Side-chain swaps in a minibinder against a Segatella copri histidine kinase domain

This site posed a problem of mixed chemistry. Its largely helical surface placed aromatic and aliphatic side chains beside charged and polar ones, and a binder had to cover the former without leaving the latter cut off from both water and a partner. The target was the signal transduction histidine kinase internal region domain-containing protein of Segatella copri, possibly a single domain of it. All structures and outcomes here were computed predictions, and none was a laboratory measurement.

Target sequence: MVADLIEENPVQAESFTLKFSEIYRYVVTHLDDEMVPVYEEIHFVKNYCELQEISSPHTIHVEIAEELERCKNKTLPLAIQMMVENAIKHNCHTKEAPLSISIYRQDEYVIVRNVLNPIKCSLPTTQKGLANLRQRYKQIGKELIVSNDDKYFVVKLPIL

Starting binder sequence: MKERREDREEEERKRSFEKDIEKLMRIEDRLEEYLEELKEKSKKDNSETLEFFVDFLESLVSKIKEFIQAARRNSGNREEFLEDARGEN

In silico complex, binder last:
């Protein structure tokens, strides 16, 4: 039946290829860049989320503020994506209890906020990834801000 | 004839799909080459930042491999599987 869907729905197969091609291009082109415009990171995150939706439908809800799609301020490449991936990696996400992620701007920060639903067997790899990202922002004179309460995990990513 | 036109249209869709798969395979190959390069840098530099990028790229390679495998299995093996299931020789 998957083969029938692919043959009967070529738009989905073409869409997957296009999204993956754009993800590949972004990684190869920008991984060595010191800074990227926020709107390029947002476009990459949207493509990644669409790929994730194909693999695991209706388990992740991502809301992105429209102004970020035109935000020319700069930040570290893959920084926003790392926080999205971190949220997916460390929180339960099912159709019955989907993971909610909000991405928006507040002053000179892009905020990535997710609803907490921790995976019981989750490893503390989040600490390494955040520490690495914090060090990278320090190298450009900025500070990553992390906070959480009972309900939310919040990361404030500096933009220039 | 209707059947001839439908066969041609299906053949064109197959050809387009195969071109997409070939593109994905080339992307997978380039990612794997880059991934090996980053793994070597990560070991040499003992860099936790590169470790994260390696983990992300490994996840990405896995996704594309699974999609390619499923797509090729469904495209080629579906016809063979359906013929076997119907008992056609």
């Amino acid at each position: 039946m998957v083969a029938d869907l692919i043959e009967e729905n070529p738009v989905q197969a073409e869409s997957f290829t296009l999204k993956f091609s754009e993800i590949y291009r972004y990684v190869v082109t920008h991984l060595d860049d010191e800074m990227v415009p926020v709107y390029e990171e947002i476009h990459f995150v949207k493509n990644y989320c669409e790929l994730q939706e194909i693999s695991s439908p209706h388990t992740i809800h991502v809301e992105i503020a429209e102004e970020l799609e035109r935000c020319k301020n700069k930040t570290l490449p893959l920084a926003i994506q790392m926080m999205v991936e971190n949220a997916i990696k460390h929180n339960c996400h099912t159709k019955e209890a989907p993971l909610s992620i909000s991405i928006y701007r507040q002053d000179e920060y892009v905020i990535v906020r997710n609803v907490l639903n921790p995976i019981k067997c989750s490893l503390p790899t989040t600490q390494k990834g955040l520490a690495n990202l914090r060090q990278r922002y320090k190298q450009i004179g900025k500070e990553l801000i992390v906070s959480n309460d009972d309900k939310y995990f919040v990361v404030k990513l500096p933009i220039l | 004839m209707k059947e001839r036109r439908e066969d041609r249209e299906e053949e064109e869709r197959k050809r387009s799909f195969e071109k997409d798969i070939e593109k994905l395979m080339r992307i997978e190959d380039r990612l794997e080459e880059y991934l090996e390069e980053l793994k070597e840098k990560s070991k040499k530099d003992n860099s936790e930042t590169l470790e994260f990028f390696v983990d992300f790229l490994e996840s990405l390679v896995s996704k594309i491999k699974e999609f390619i495998q499923a797509a090729r299995r469904n495209s080629g093996n579906r016809e063979e599987f359906l013929e076997d299931a119907r008992g056609e020789n």

The starting design, an 89-residue minibinder, met the target with its first and second helices. Every swap was made in the binder, and each trial was compared with the parent, meaning the best design up to that point.

Trial 1. Swapping leucine 31 to serine left predicted binding about the same. In the first helix, Leu31 had rested against target Phe20 and Tyr24, whereas the smaller serine reached only Tyr24. The leucine's contact with Phe20 therefore seemed dispensable. The swap was not kept.

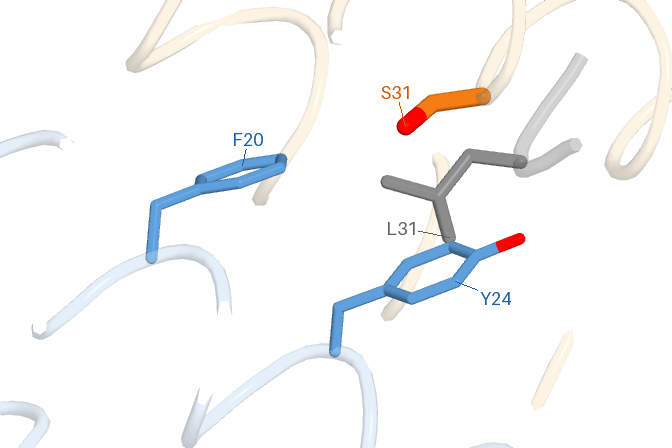
Binder leucine 31 to serine beside target Phe20 and Tyr24, with the old side chain in gray, the new one in orange and target residues in blue. The close-ups each come from a single predicted structure, whose polar contacts are dashed; the text goes by what most predictions agree on, which may be fewer bonds.

Trial 2. With serine 59 to glycine and arginine 78 to valine, predicted affinity was essentially unchanged. Both lay in the second helix. Ser59 had only grazed target Glu85, and neither Gly59 nor either residue at position 78 held a lasting contact, so there was little to gain or lose. The parent was retained.

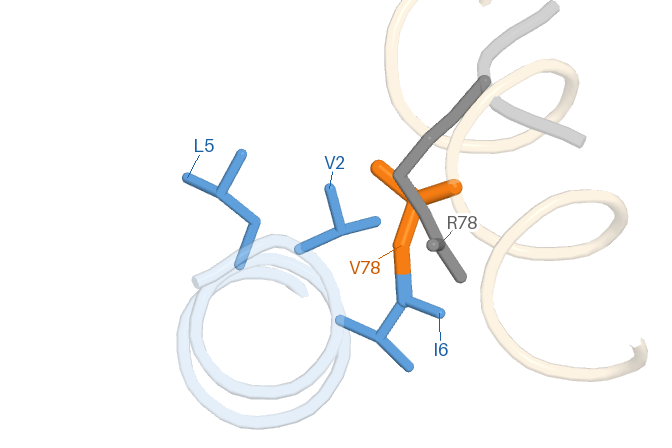
Binder arginine 78 to valine, with the old binder laid onto the new pose and target Val2, Leu5 and Ile6 drawn.

Trial 3. The pair isoleucine 27 to glutamine and lysine 41 to arginine was predicted to bind better. Ile27 had lain against target Phe20 and Tyr24; glutamine kept the Phe20 contact and added a hydrogen bond to target Ser21. Farther along the first helix, Arg41 formed a salt bridge with target Asp32, where lysine had made no stable contact. Either new polar interaction could have contributed, and both swaps were carried forward.

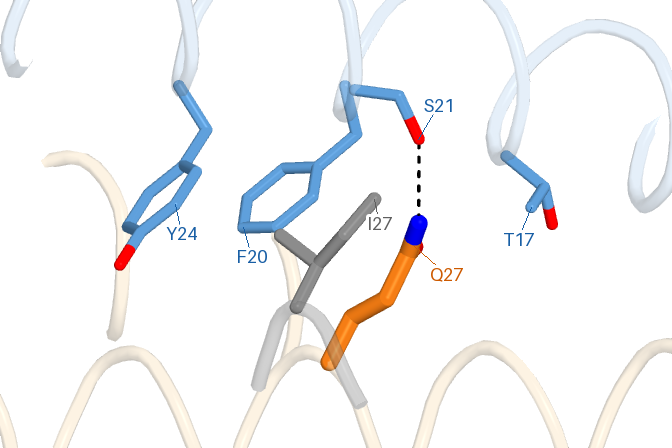
Binder isoleucine 27 to glutamine, shown with target Thr17, Phe20, Ser21 and Tyr24.

Trial 4. Predicted affinity increased when threonine 49 was swapped to arginine. This second-helix threonine had hardly reached target Arg136. Arginine lay against that residue, donated a hydrogen bond to the backbone of target Leu31 and formed a salt bridge with target Asp32. A long, positively charged hydrogen-bond donor appeared well suited to this acidic loop. Elsewhere, binder Phe53 gained contact with target His30, and binder Lys63 lost a hydrogen bond to target Tyr48. This design became the parent.

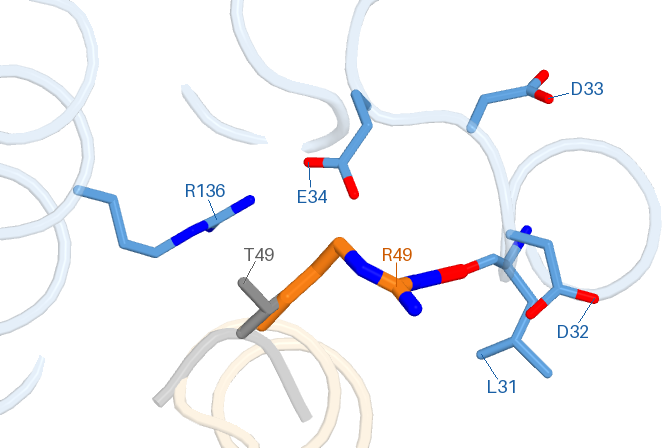
Binder threonine 49 to arginine, with target Leu31, Asp32, Asp33, Glu34 and Arg136.

Trial 5. Aspartate 20 to glutamate, leucine 24 to lysine, arginine 41 to leucine and phenylalanine 52 to arginine together made predicted binding far weaker. The variant could not be placed reliably on the target, so only the old contacts could be read. Binder Asp20 had touched target Ala13, Leu24 had covered target Phe16 and Thr17, and Arg41 had paired with target Asp32. Binder Phe52 had sat among target Leu78, Met82, Gly129, Asn132 and Leu133. Losing the salt bridge, setting lysine against a nonpolar patch or bringing arginine near target Arg136 could each have been costly. All four swaps were discarded.

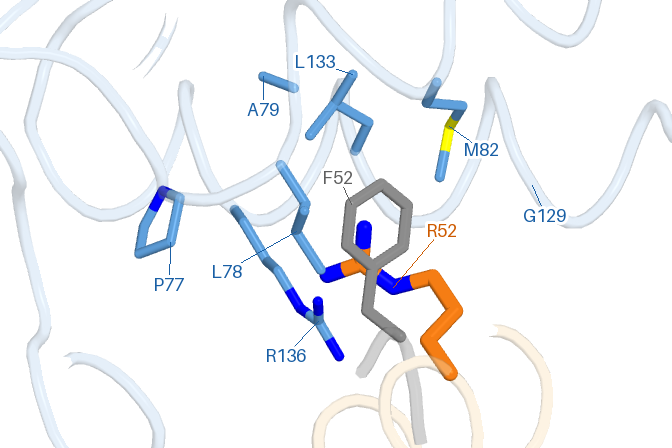
Binder phenylalanine 52 to arginine, with target residues including Leu78, Met82, Leu133 and Arg136.

Trial 6. Isoleucine 64 to tyrosine gave a much lower predicted affinity. Tyrosine touched the same target residues from the second helix as isoleucine had, Phe16 and Phe20, so its own contacts did not explain the drop. However, binder Gln27, Leu50 and Phe52 lost their respective contacts with target Phe20, Leu31 and Gly129. This suggested that the bulky phenol fitted poorly and disturbed the seating of both helices. Ile64 stayed in the parent.

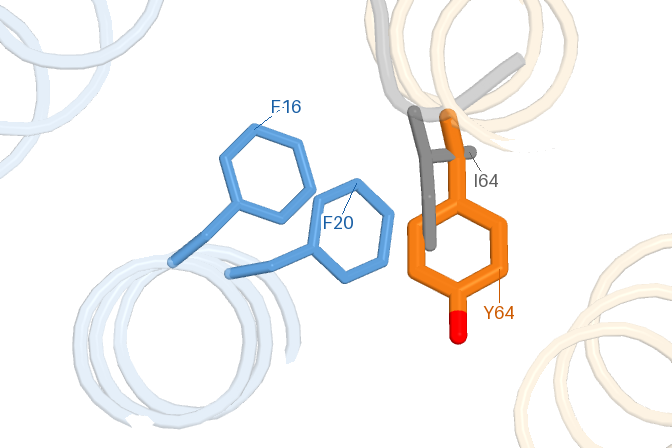
Binder isoleucine 64 to tyrosine beside target Phe16 and Phe20.

Trial 7. A variant with leucine 31 to methionine and phenylalanine 53 to aspartate was predicted to bind far worse. Met31 preserved the contacts with target Phe20 and Tyr24. Binder Phe53, in the second helix, had nestled among target Val27, His30, Leu31, Pro77 and Leu78, of which aspartate reached only Leu31. Binder Arg49 gained hydrogen bonds to the target backbone but lost its salt bridge to Asp32. A short carboxylate in a mostly nonpolar pocket was the likelier cause, although it was not tested alone. Neither swap was kept.

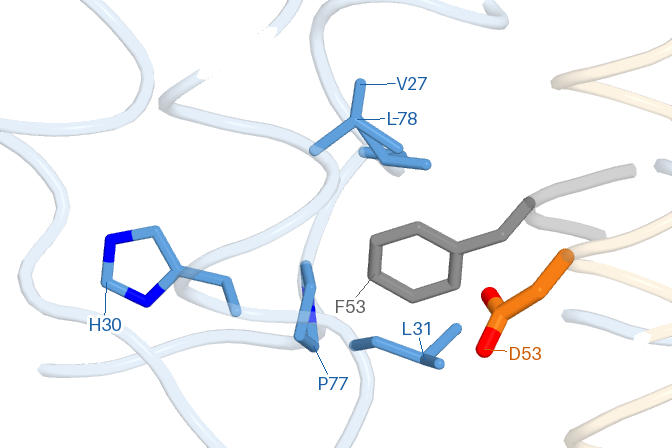
Binder phenylalanine 53 to aspartate among target Val27, His30, Leu31, Pro77 and Leu78.

Trial 8. Leucine 31 to serine, this time with tyrosine 34 to leucine, made predicted binding much stronger. Ser31 only brushed target Phe20 and Tyr24, and Leu34 kept the tyrosine's contact with target Tyr24 while giving up Val28. Binder Arg30 now met target Tyr24, and binder Glu48 met target Arg136 but lost a backbone hydrogen bond to target Asn132. Binder Arg49 still touched target Asp32, without a salt bridge. These contacts did not readily account for so large a gain, though smaller side chains may have let the first helix settle better. Because Ser31 had been neutral in an earlier parent, Leu34 or the combination probably mattered. Both were carried forward.

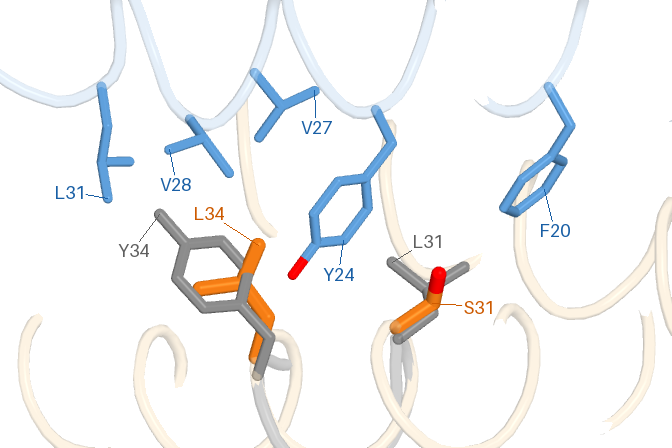
Binder tyrosine 34 to leucine and leucine 31 to serine, with target Phe20, Tyr24, Val27, Val28 and Leu31.

Trial 9. Predicted affinity was higher after four swaps in the second helix: glutamate 48 to leucine, phenylalanine 52 to aspartate, isoleucine 64 to leucine and phenylalanine 67 to tyrosine. Leu48 added target Gln135 to the existing Arg136 contact. Asp52 gave up the ring's contacts with target Gly129 and Leu133 but still touched Met82, hydrogen-bonded to Asn132 and formed a salt bridge with Arg136. That charge pairing offered a plausible, though unisolated, explanation. Of their predecessors' target contacts, Leu64 kept only Phe20 and Tyr67 only Phe16. Binder Gln27 lost its hydrogen bond to target Ser21 and came to rest on Tyr24. All four swaps entered the parent.

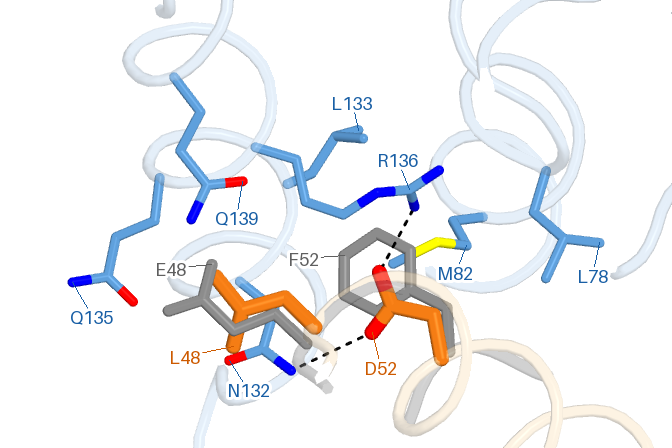
Binder phenylalanine 52 to aspartate and glutamate 48 to leucine, with target residues including Met82, Asn132, Gln135 and Arg136.

Trial 10. Combining leucine 24 to glutamine with phenylalanine 53 to methionine decreased predicted affinity. Gln24 hydrogen-bonded to target Thr17, as did binder Asp20, but the leucine's contact with target Phe16 was gone. Met53 retained target Leu31 and Leu78 and lost Tyr26, Val27, His30 and Pro77. The new hydrogen bonds apparently did not repay the lost packing, and a flexible chain seemed a poor substitute for the ring. The parent was retained.

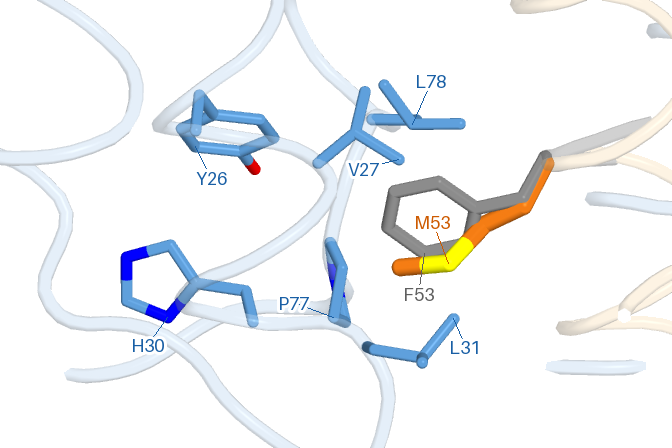
Binder phenylalanine 53 to methionine, with target Tyr26, Val27, His30, Leu31, Pro77 and Leu78.

Trial 11. With leucine 24 to phenylalanine and arginine 49 to glutamine, the design was predicted to bind worse. Phe24 kept target Thr17 but exchanged Phe16 for Ala13, while binder Phe17 and Asp20 both lost contact with that alanine. Gln49 formed hydrogen bonds to target Arg136 and to the backbone of target Leu31 and Asp33. Being neutral, it could not replace the salt bridge that arginine made with target Glu34 in this parent. Either swap could have been responsible, and both were dropped.

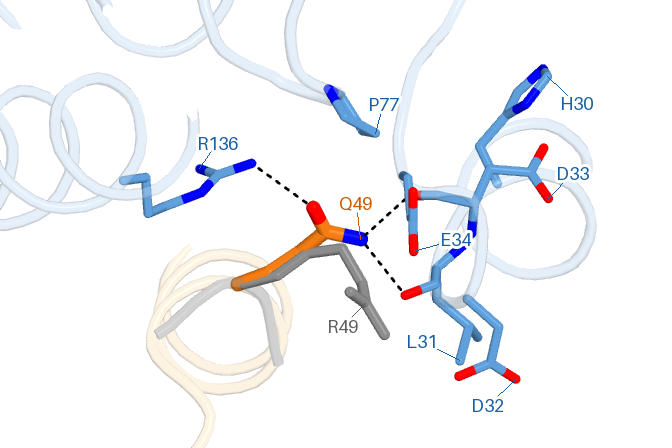
Binder arginine 49 to glutamine, with target His30 through Glu34, Pro77 and Arg136.

Trial 12. Predicted binding was far weaker with leucine 48 to tyrosine and arginine 49 to proline. The binder adopted a different pose, in which Tyr48 lay against target Leu31, Leu78 and Arg136 and no longer reached Gln135. Pro49 touched only target Met82, and the arginine's hydrogen bond and salt bridge to the loop were lost. Proline also lacks a backbone amide hydrogen and may have distorted the second helix, though its effect was not separated from the tyrosine's. The variant was set aside.

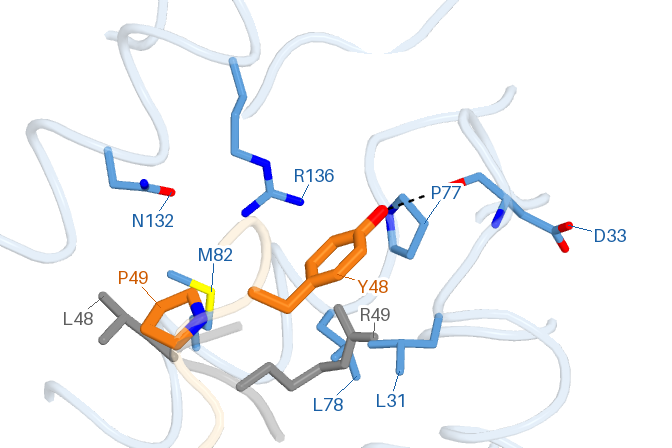
Binder leucine 48 to tyrosine and arginine 49 to proline, with the old binder laid onto the new pose and target residues including Leu31, Leu78, Met82 and Arg136.

Trial 13. Leucine 48 to methionine and lysine 63 to methionine had no clear effect on predicted affinity. Met48 kept target Gln135 and Arg136 and added Asn132. In the second helix, Lys63 had lain against target Tyr48 and hydrogen-bonded to Gln52; methionine exchanged that bond for contact with target Leu51. Binder Arg49 also regained its salt bridge to target Asp32. These changes were either minor or offsetting, and the parent stayed as it was.

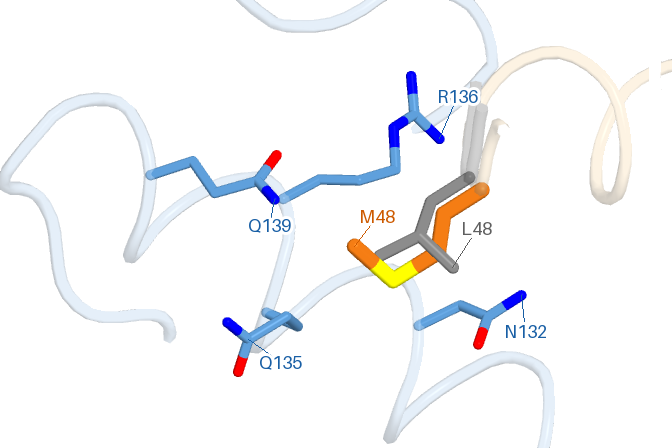
Binder leucine 48 to methionine beside target Asn132, Gln135, Arg136 and Gln139.

Trial 14. After serine 16 to arginine and arginine 78 to phenylalanine, predicted binding was about as strong as before. Neither position, one in each helix, engaged the target consistently before or after, which probably explained the tolerance of such different chemistry. The swaps were not adopted.

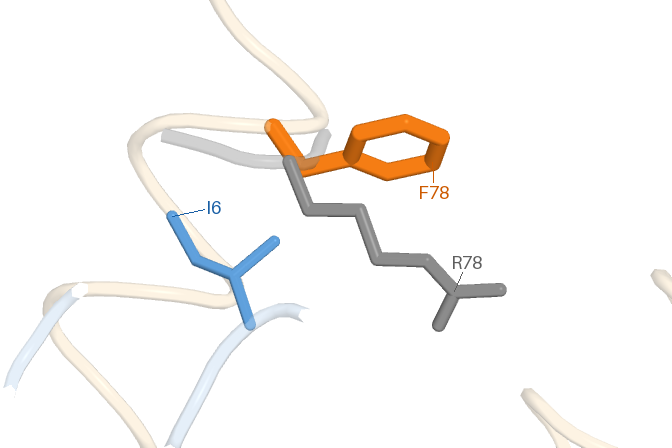
Binder arginine 78 to phenylalanine, drawn with target Ile6.

Trial 15. Lysine 63 to phenylalanine left predicted affinity comparable to the parent's. The ring abandoned target Tyr48 and the hydrogen bond to Gln52, and lay instead against target Phe16, Leu51 and Ser55. As with methionine, nonpolar contact seemed able to stand in for the polar interaction without bettering it. Lys63 was retained.

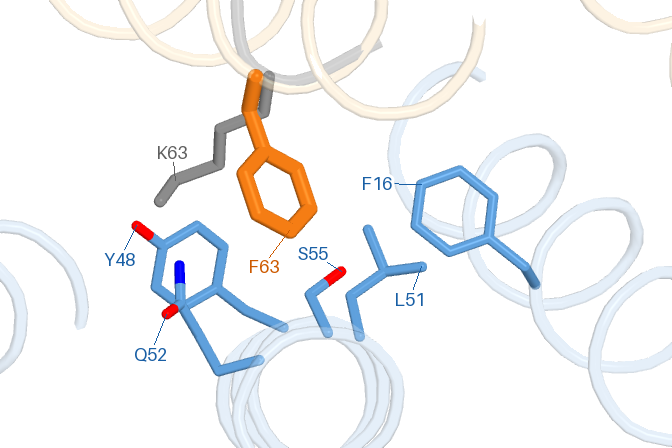
Binder lysine 63 to phenylalanine, with target Phe16, Tyr48, Leu51, Gln52 and Ser55.

The best design overall came from trial 9 and incorporated the swaps of trials 3, 4 and 8. Its interface was modelled with confidence, and it was predicted to bind far better than the starting design.

Final binder sequence: MKERREDREEEERKRSFEKDIEKLMRQEDRSEELLEELKERSKKDNSLRLEDFVDFLESLVSKLKEYIQAARRNSGNREEFLEDARGEN

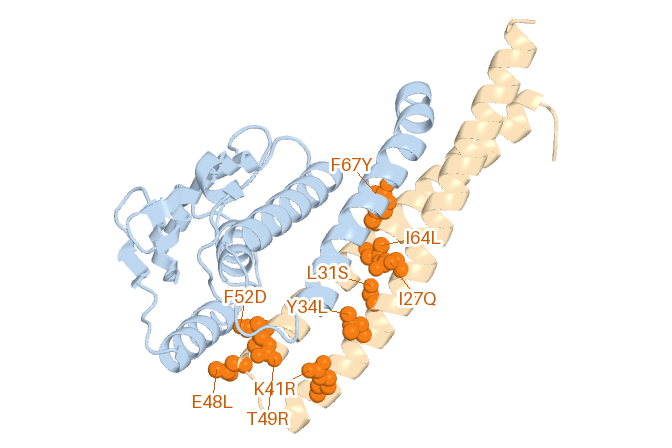
The whole final complex, with the target in pale blue, the binder in pale orange and side chains that differ from the start as orange spheres.

For this target, the predictions favored a nonpolar center bordered by matched charges. In the center, binder Phe53 filled the pocket formed by target Val27, Leu31, Pro77 and Leu78. Binder Phe56 and Leu60, which were never varied, covered the adjoining surface around target Phe20, Ile23, Phe44 and Tyr48. Medium-sized aliphatic side chains suited binder positions 24 and 64, near target Phe16 and Phe20, and serine 31 with leucine 34 suited the surface at target Tyr24. At the border, the predictions favored binder arginine at 49, and possibly at 41, facing the acidic target loop from Asp32 to Glu34. The best design also set binder Asp52 and Leu48 against target Arg136. Binder positions 16, 59, 63 and 78 tolerated the swaps tried.

The clearest thing to avoid was tyrosine at binder position 64. Evidence from combined swaps also argued against replacing the ring at 53, against glutamine or proline at 49, against arginine at 52, and against lysine, glutamine or phenylalanine at 24.